# Tuning a minibinder against a Leeuwenhoekiella DUF192 protein

The target is a DUF192 domain-containing protein from *Leeuwenhoekiella*, possibly just one domain of it. Its binding site spans helices, strands and loops, mixing acidic side chains with aromatic and aliphatic ones.

Target sequence: MLKKAFLLLTLVLSLISCKNKEAEPNEISQEEITFTQDGKLQIIKENQEKVFLNIEVAETEYETETGLMYRESMAQNRAMLFIFDDERPHNFYMKNTYIPLDLFFITKDKTIATIIENAKPMDETSLPSKVPVMYVLETNAGIAELWDIKEGDKVDWKLMR

Starting design, a 63-residue minibinder: FSEQTGGLLPGEDNPNLTPRERYALHSRRKREEREANATPLEAAVPTFTDEQSEALFASGLLR

Folding the sequences together gives this model.
């Protein structure tokens, strides 16, 4: 009896009072979405120079669909690495994305195949990989130019889990 | 509604959350889970401030 009333109350309370155990809308609506370090990554240029980045990983469907959306900034040596479960063409976009980004589309052998520089914030136009890829790396815009990163450069990483 | 899809954590399917709020909650909970499961060695891996990140970036330029 109490369980059935609690179940009904839980349905109503999800509209009214379930906030006691979950983040309340006001608190979470004001919370900045911050970086979670999942690993370290290096880009290995043809000349053997290395570019080092701290990475957050997106690998679930939800995480890869959301990416860096809603984030207001990212430190220059931080990035997001998208890990997919198969190598296929991908289309990204900058929907709900405030940070200008460089996108690096990476094949399963960890080679940069396509670079899209200076992806425009809030632009929902498709950003295609053009070839099958298994990973995508997103950095602040300008990183490819600053470090002279090119198609054919290699990527390697170590995850902290 | 409790539909488990795409790696959402418990409570993230709350229909009263906006998409931004849902992602903020997801991000917080992933961070909390990482911290709760960290070993002493993993906990010693630094989380850098923006200033520390810029210093490491500059150091990478010199390598």
């Amino acid at each position: 009896m109490l369980k059935k009333a609690f179940l009904l109350l839980t349905l109503v309370l999800s509209l009214i009072s379930c906030k006691n155990k979950e983040a309340e809308p006001n608190e979470i609506s004001q919370e900045e979405i911050t970086f979670t370090q999942d690993g370290k990554l290096q880009i290995i240029k043809e000349n053997q120079e290395k570019v080092f980045l701290n990475i957050e990983v997106a690998e679930t469907e939800y995480e890869t669909e959301t990416g860096l959306m809603y984030r207001e900034s990212m430190a220059q040596n931080r990035a997001m690495l998208f890990i997919f479960d198969d190598e296929r063409p991908h289309n990204f976009y900058m929907k709900n994305t405030y940070i200008p980004l460089d996108l690096f589309f990476i094949t399963k052998d960890k080679t940069i195949a396509t670079i899209i520089e200076n992806a425009k914030p809030m632009d929902e136009t498709s950003l295609p990989s053009k070839v099958p890829v298994m990973y995508v790396l997103e950095t602040n815009a300008g990183i490819a130019e600053l470090w002279d990163i090119k198609e054919g450069d290699k990527v390697d990483w170590k995850l902290m889990r | 509604f409790s539909e488990q899809t795409g790696g959402l954590l418990p409570g993230e399917d709350n229909p009263n959350l906006t998409p931004r709020e849902r992602y903020a909650l997801h991000s917080r909970r992933k961070r909390e889970e990482r911290e709760a499961n960290a070993t002493p060695l993993e906990a010693a891996v630094p989380t850098f401030t923006d200033e520390q990140s810029e210093a490491l970036f500059a150091s990478g330029l010199l390598r």

All structures and binding outcomes here are computed, and none is measured. Each trial makes replacements in the working design, the best binder so far, and is compared with it.

## 1. Binder positions 19 and 28

The variant with p.Pro19Ala and p.Arg28Lys is predicted to perform worse than the working design. In the binder's first helix, Pro19 only grazes target Tyr62 and Tyr70, while Arg28 forms a salt bridge with target Glu31. Lysine keeps the charge, but the variant has no reliable pose, and neither replacement can be singled out.

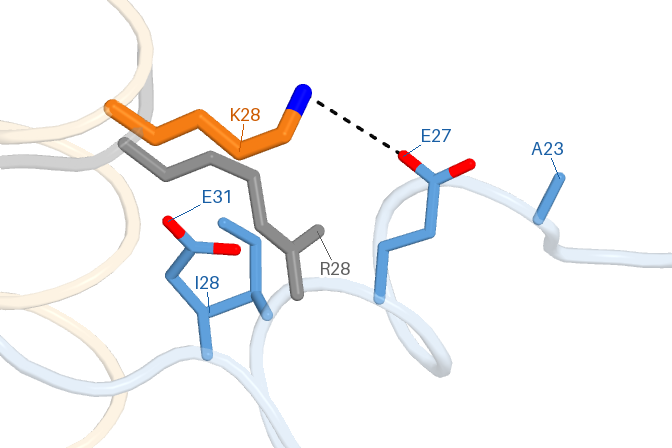
The p.Arg28Lys replacement near target Glu27, Ile28 and Glu31, with the old side chain gray, the new one orange and target residues blue. The close-ups each come from a single predicted structure, whose polar contacts are dashed; the text follows the consensus of the predictions, so the two can differ.

## 2. Binder position 27

Consider p.Ser27Asp, which is predicted to worsen binding. Ser27, in the first helix, hydrogen-bonds to the backbone of target Thr34. The variant cannot be placed confidently, but a negative charge plausibly sits poorly beside this acidic stretch of the target.

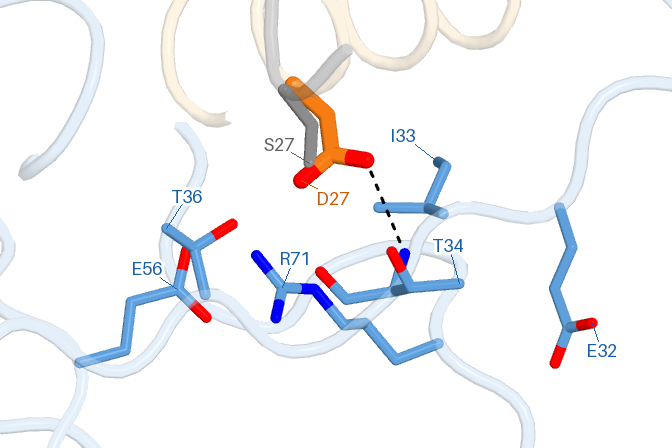
The p.Ser27Asp replacement with target Glu32, Thr34 and Glu56.

## 3. Binder positions 31 and 49

The predicted affinity with p.Arg31Thr and p.Thr49Ile roughly equals that of the working design, which stays. Binder Arg31 pairs with target Glu31 and hydrogen-bonds to target Thr34, while loop residue Thr49 has no lasting contact. The new pose is uncertain, but the arginine seems dispensable here.

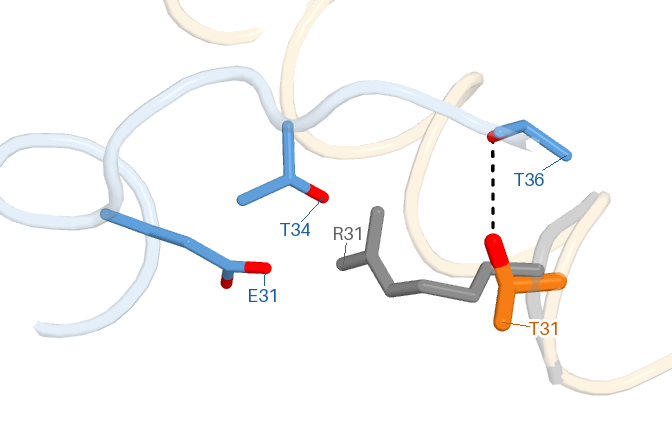
The p.Arg31Thr replacement with target Glu31, Thr34 and Thr36.

## 4. Binder positions 20 and 31

The form carrying p.Arg20Ser and p.Arg31Gln is predicted to perform on a par with the working design, which is retained. Binder Arg20 hydrogen-bonds to the backbone of target Ser29 and Glu31 and rests against target Tyr70. With no dependable pose, it is unclear why losing both arginines costs so little.

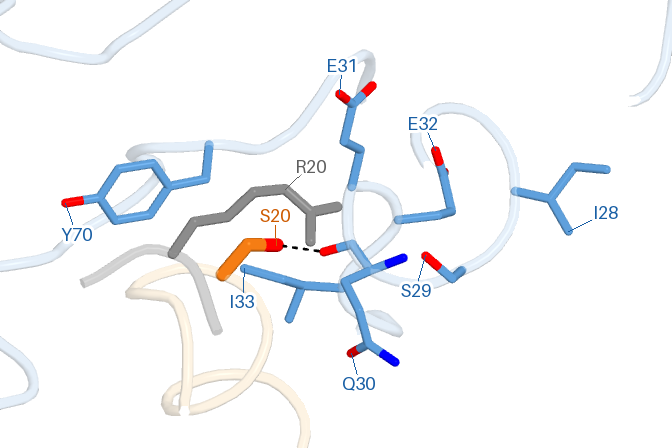
The p.Arg20Ser replacement with target Ser29, Glu31 and Tyr70.

## 5. Binder position 22

For p.Arg22Leu, the prediction is essentially no change from the working design, so it is not adopted. Binder Arg22 lies against target Tyr62, which leucine only brushes. The pose shifts: binder Gly6 and Leu8 leave that tyrosine, while binder Phe1 reaches target Leu68, Phe82 and Phe92. The gains may offset the losses.

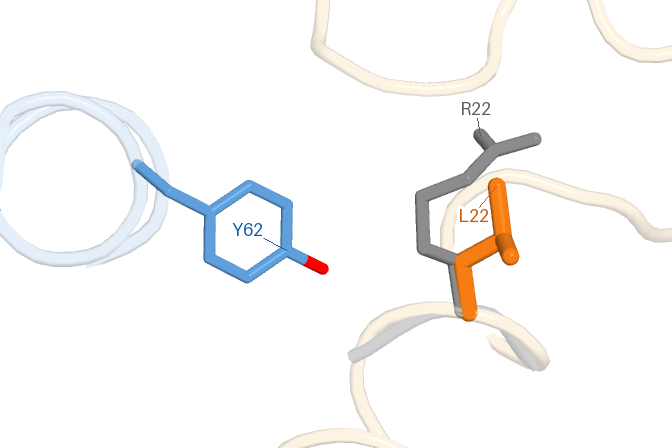
The p.Arg22Leu replacement beside target Tyr62.

## 6. Binder positions 30 and 62

The variant with p.Lys30Arg and p.Leu62Tyr is predicted to outperform the working design, and both replacements carry forward. In the first helix, Lys30 pairs with target Glu63, whereas arginine also bridges to target Asp38 and Glu56. Its broad guanidinium group suits clustered carboxylates. Binder position 62 makes no stable contact either way, so arginine is the likelier contributor, though it is not tested alone.

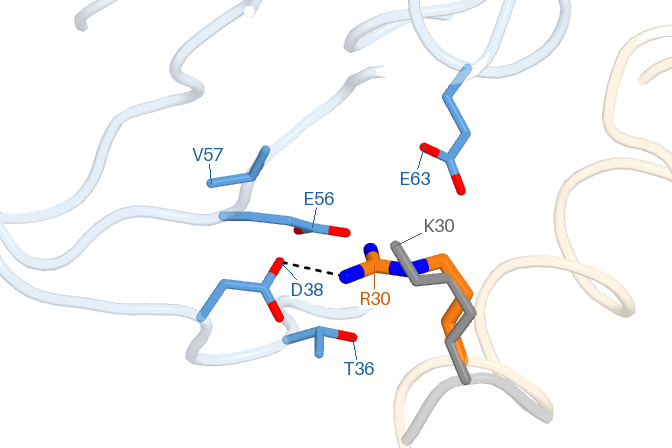
The p.Lys30Arg replacement with target Asp38, Glu56 and Glu63.

## 7. Binder positions 31 and 63

Together, p.Arg31Gln and p.Arg63Gln are expected to weaken binding. Binder Arg31 engages target Glu31, Thr34 and Thr36, while terminal Arg63 has no consistent partner. The pose is unresolved. Since Gln31 is tolerated in trial 4, the cause may be position 63 or the combination.

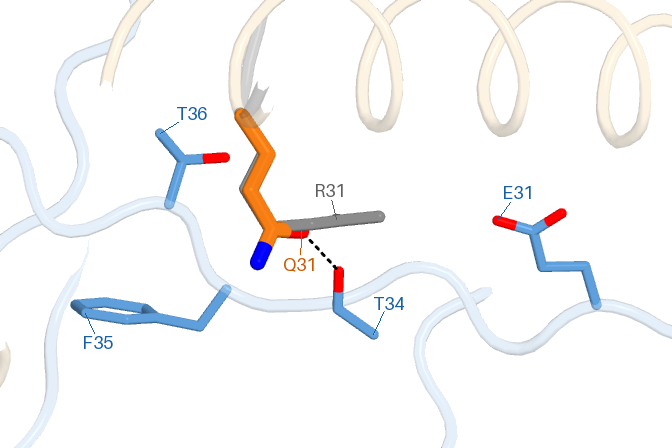
The p.Arg31Gln replacement with target Glu31, Thr34 and Thr36.

## 8. Binder position 20

The computed affinity with p.Arg20Leu trails that of the working design. Leucine's side chain cannot reproduce arginine's hydrogen bonds to the backbone of target Ser29 and Glu31, and no clear pose emerges. Lost bonds may be only part of the reason, given the tolerated serine in trial 4.

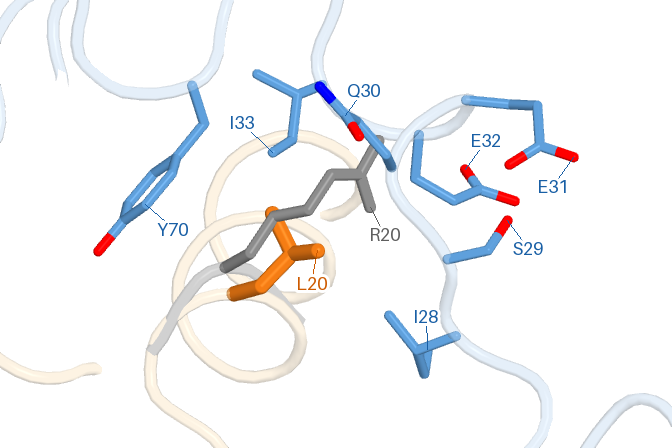
The p.Arg20Leu replacement with target Ser29, Glu31 and Tyr70.

## 9. Binder positions 26 and 62

The form with p.His26Arg and p.Tyr62Val is predicted to perform far worse than the working design. Binder His26 nestles against target Tyr62 and Glu63, hydrogen-bonding to the latter, whereas the binder's own Tyr62 has no firm contact. Losing the compact histidine ring is the likelier problem, but no trustworthy pose confirms it.

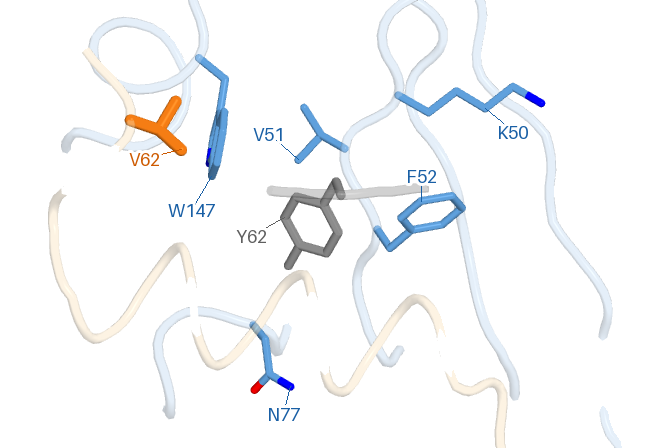
The p.Tyr62Val replacement, laid onto the earlier design's pose, near target Phe52, Asn77 and Trp147.

## 10. Binder positions 25 and 28

With p.Leu25Tyr and p.Arg28His, the prediction is a large regression from the working design. Binder Leu25 sits against target Ile28, and binder Arg28 bridges to target Glu27 and Glu31. Tyrosine adds bulk, and histidine is shorter and mostly neutral. Either could matter, and the variant's placement is uncertain.

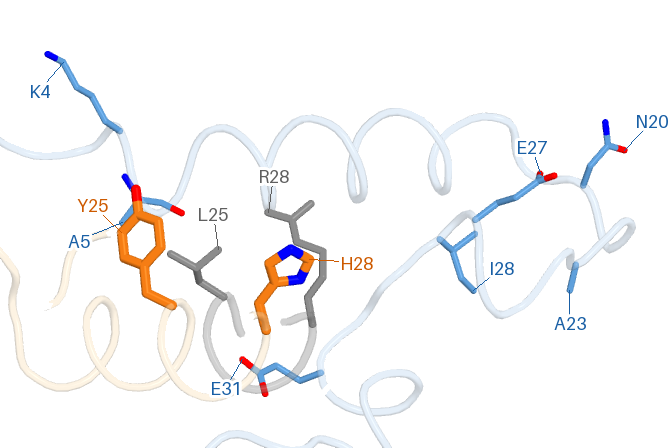
The p.Leu25Tyr and p.Arg28His replacements with target Glu27, Ile28 and Glu31.

## 11. Binder position 47

The p.Thr47Asn variant is predicted to perform far better than the working design and takes its place. Binder Thr47, in a loop, touches target Asn54, but asparagine holds no persistent contact. Instead, binder Pro46 meets target Gln37, and binder Arg63 approaches the like-charged target Arg161. These contacts hardly explain the gain; asparagine may favor a better loop shape.

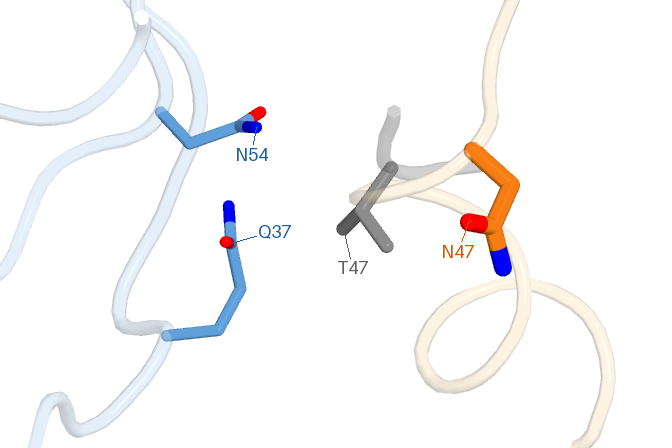
The p.Thr47Asn replacement with target Gln37 and Asn54.

## 12. Binder positions 30 and 34

Consider p.Arg30Thr with p.Arg34Ser, a pair predicted to worsen binding sharply. Binder Arg30 bridges target Asp38, Glu56 and Glu63. A helical turn away, Arg34 also pairs with target Asp38 and hydrogen-bonds to the backbone of target Met160. Short neutral side chains probably leave the acidic cluster without partners, though the pose is unreliable and the individual costs unknown.

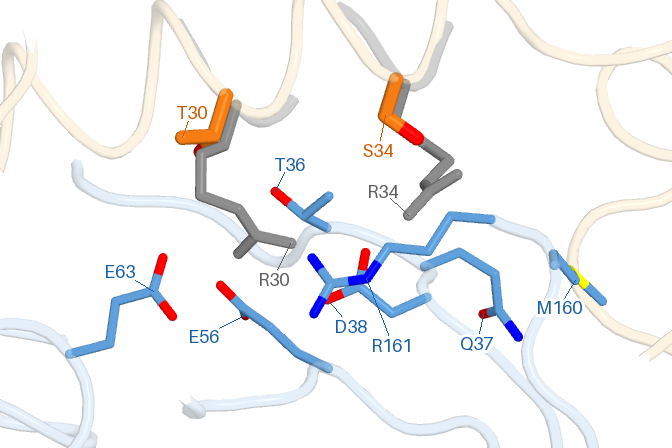
The p.Arg30Thr and p.Arg34Ser replacements with target Asp38, Glu56, Glu63 and Met160.

## 13. Binder positions 28 and 31

The modelled affinity with p.Arg28Leu and p.Arg31Val about matches that of the working design, which stays. Both arginines give up salt bridges with target Glu31. Leucine makes only glancing contact, while valine settles against target Thr34 and Thr36. These bridges appear optional, perhaps because packing compensates.

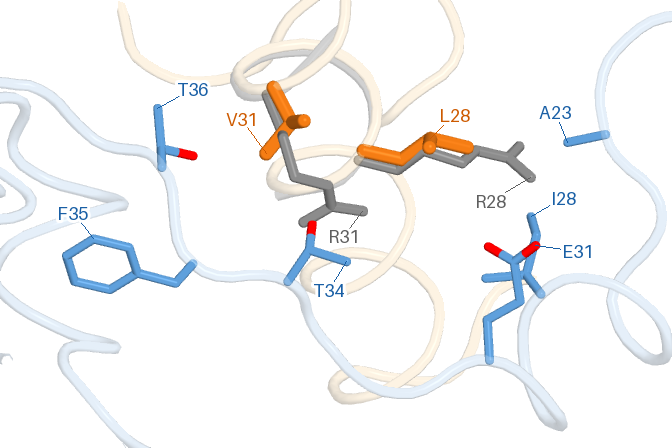
The p.Arg28Leu and p.Arg31Val replacements with target Glu31, Thr34 and Thr36.

## 14. Binder position 20

The p.Arg20Gln form is predicted to perform far worse than the working design. Glutamine still touches target Tyr70 but loses the backbone bonds to target Ser29 and Glu31. Binder Tyr23 also loses its hold on target Gly67 and Tyr70. Arginine may help seat this end of the helix, although the tolerance of serine in trial 4 remains unexplained.

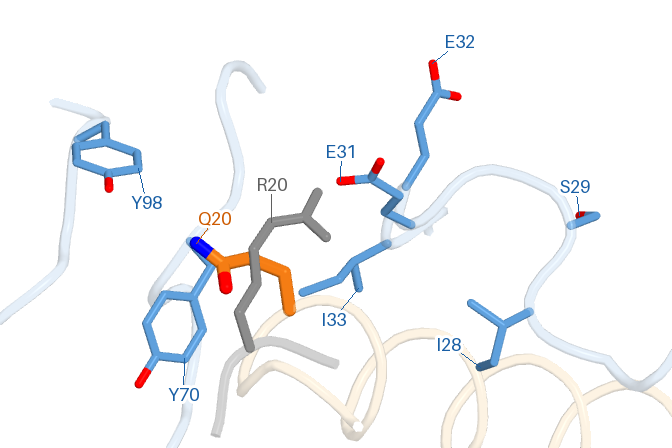
The p.Arg20Gln replacement with target Ser29, Glu31 and Tyr70.

## 15. Binder position 8

For p.Leu8Asn, the prediction is an improvement on the working design, and it is kept. Binder Leu8, in the opening loop, leans on target Tyr62. Asparagine makes no regular contact, and binder Arg22 leaves that tyrosine too. These losses do not explain the benefit, though a polar residue may suit an exposed loop.

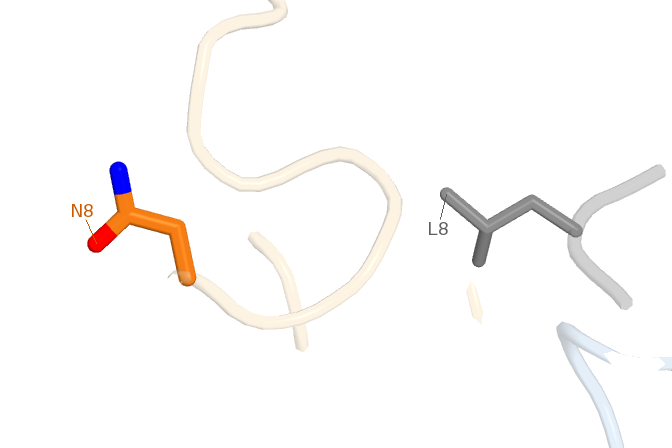
The p.Leu8Asn replacement, with the old binder laid onto the new pose and no target residue close enough to draw.

## 16. Binder positions 32 and 50

The variant with p.Glu32Lys and p.Asp50Glu is predicted to perform far worse than the working design. Binder position 32 stays off the interface. Position 50, in the third helix, now lies against target Phe52 with either acid. Binder Val45 loses a hydrogen bond to target Lys40, and binder Arg31 slips from target Thr36, suggesting an indirect effect of either replacement or both.

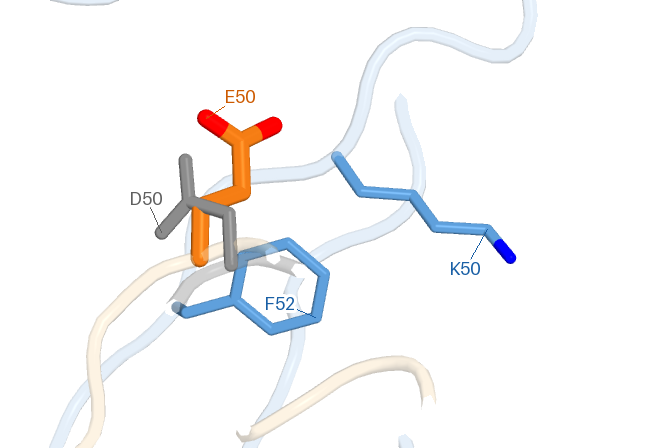
The p.Asp50Glu replacement with target Lys50 and Phe52.

## 17. Binder positions 25 and 57

Together, p.Leu25Phe and p.Phe57Thr are expected to weaken binding greatly. Binder Leu25 contacts target Ile28. Phe57, in the third helix, has moved since the start and now lies among target Lys40, Leu41, Gln42, Phe52, Asp156, Trp157 and Lys158. Threonine probably cannot cover that surface, but the pose is undetermined, and an aromatic at 25 also accompanies the loss in trial 10.

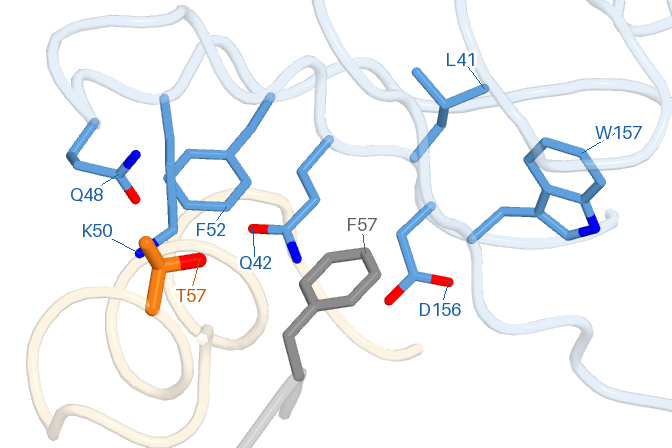
The p.Phe57Thr replacement, laid onto the earlier design's pose, with target Leu41, Phe52 and Trp157.

## 18. Binder positions 32 and 46

The predicted affinity with p.Glu32Leu and p.Pro46Asp exceeds that of the working design, and both are kept. Binder position 32 remains out of contact. In the loop, Pro46 touches target Gln37 and hydrogen-bonds through its backbone to target Asn54. Aspartate keeps that bond, adds a side-chain bond to the same residue and forms a salt bridge with target Arg78. This plausibly outweighs the bonds that binder Ser27 and Arg31 lose to the backbone of target Thr34, although Leu32 may also contribute.

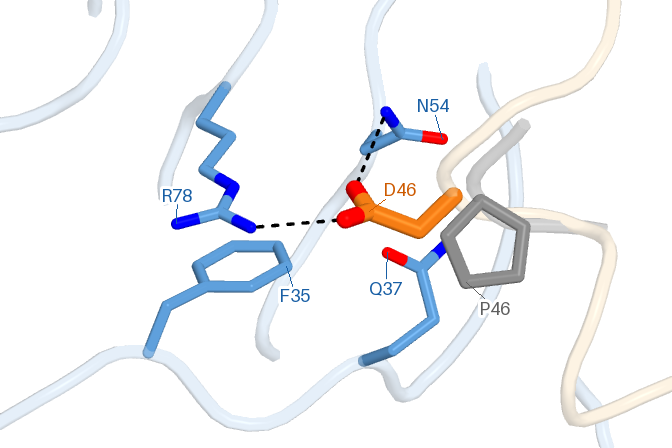
The p.Pro46Asp replacement with target Gln37, Asn54 and Arg78.

## What this target wants from a binder

The best design carries p.Leu8Asn, p.Lys30Arg, p.Glu32Leu, p.Pro46Asp, p.Thr47Asn and p.Leu62Tyr. It is predicted to bind far better than the start, with a confidently modelled interface.

Final sequence: FSEQTGGNLPGEDNPNLTPRERYALHSRRRRLEREANATPLEAAVDNFTDEQSEALFASGLYR

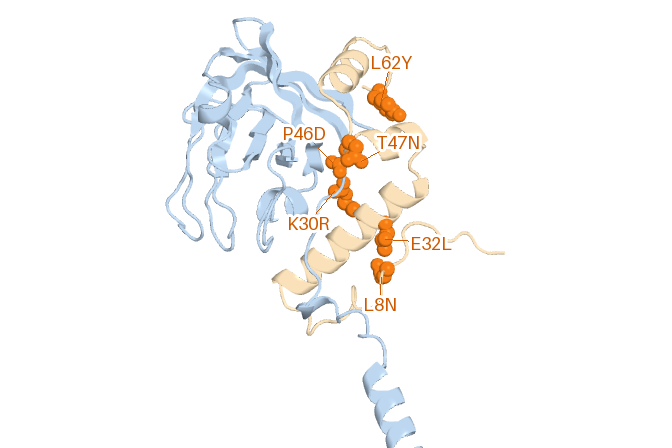
The whole final complex, with the target pale blue, the binder pale orange and side chains that differ from the start as orange spheres.

Along the binder's first helix, the predictions favor arginines at 30 and 34, facing the acidic cluster around target Asp38, and at 20, reaching the target backbone. Binder Tyr23, never replaced, and His26 supply rings against target Tyr62, while Leu25 meets target Ile28. Positions 28 and 31 are more forgiving.

Further along, the predictions favor an acid at binder position 46 for target Asn54 and Arg78, and a large aromatic at 57 against the target's strands. They also favor asparagine at 8 and 47, despite neither holding a direct contact.

The clearest things to avoid are aspartate at binder position 27 and leucine or glutamine at 20. On the evidence of paired replacements only, the predictions also discourage aromatics at 25, arginine at 26, lysine at 32 with glutamate at 50, and small side chains at 30, 34 or 57.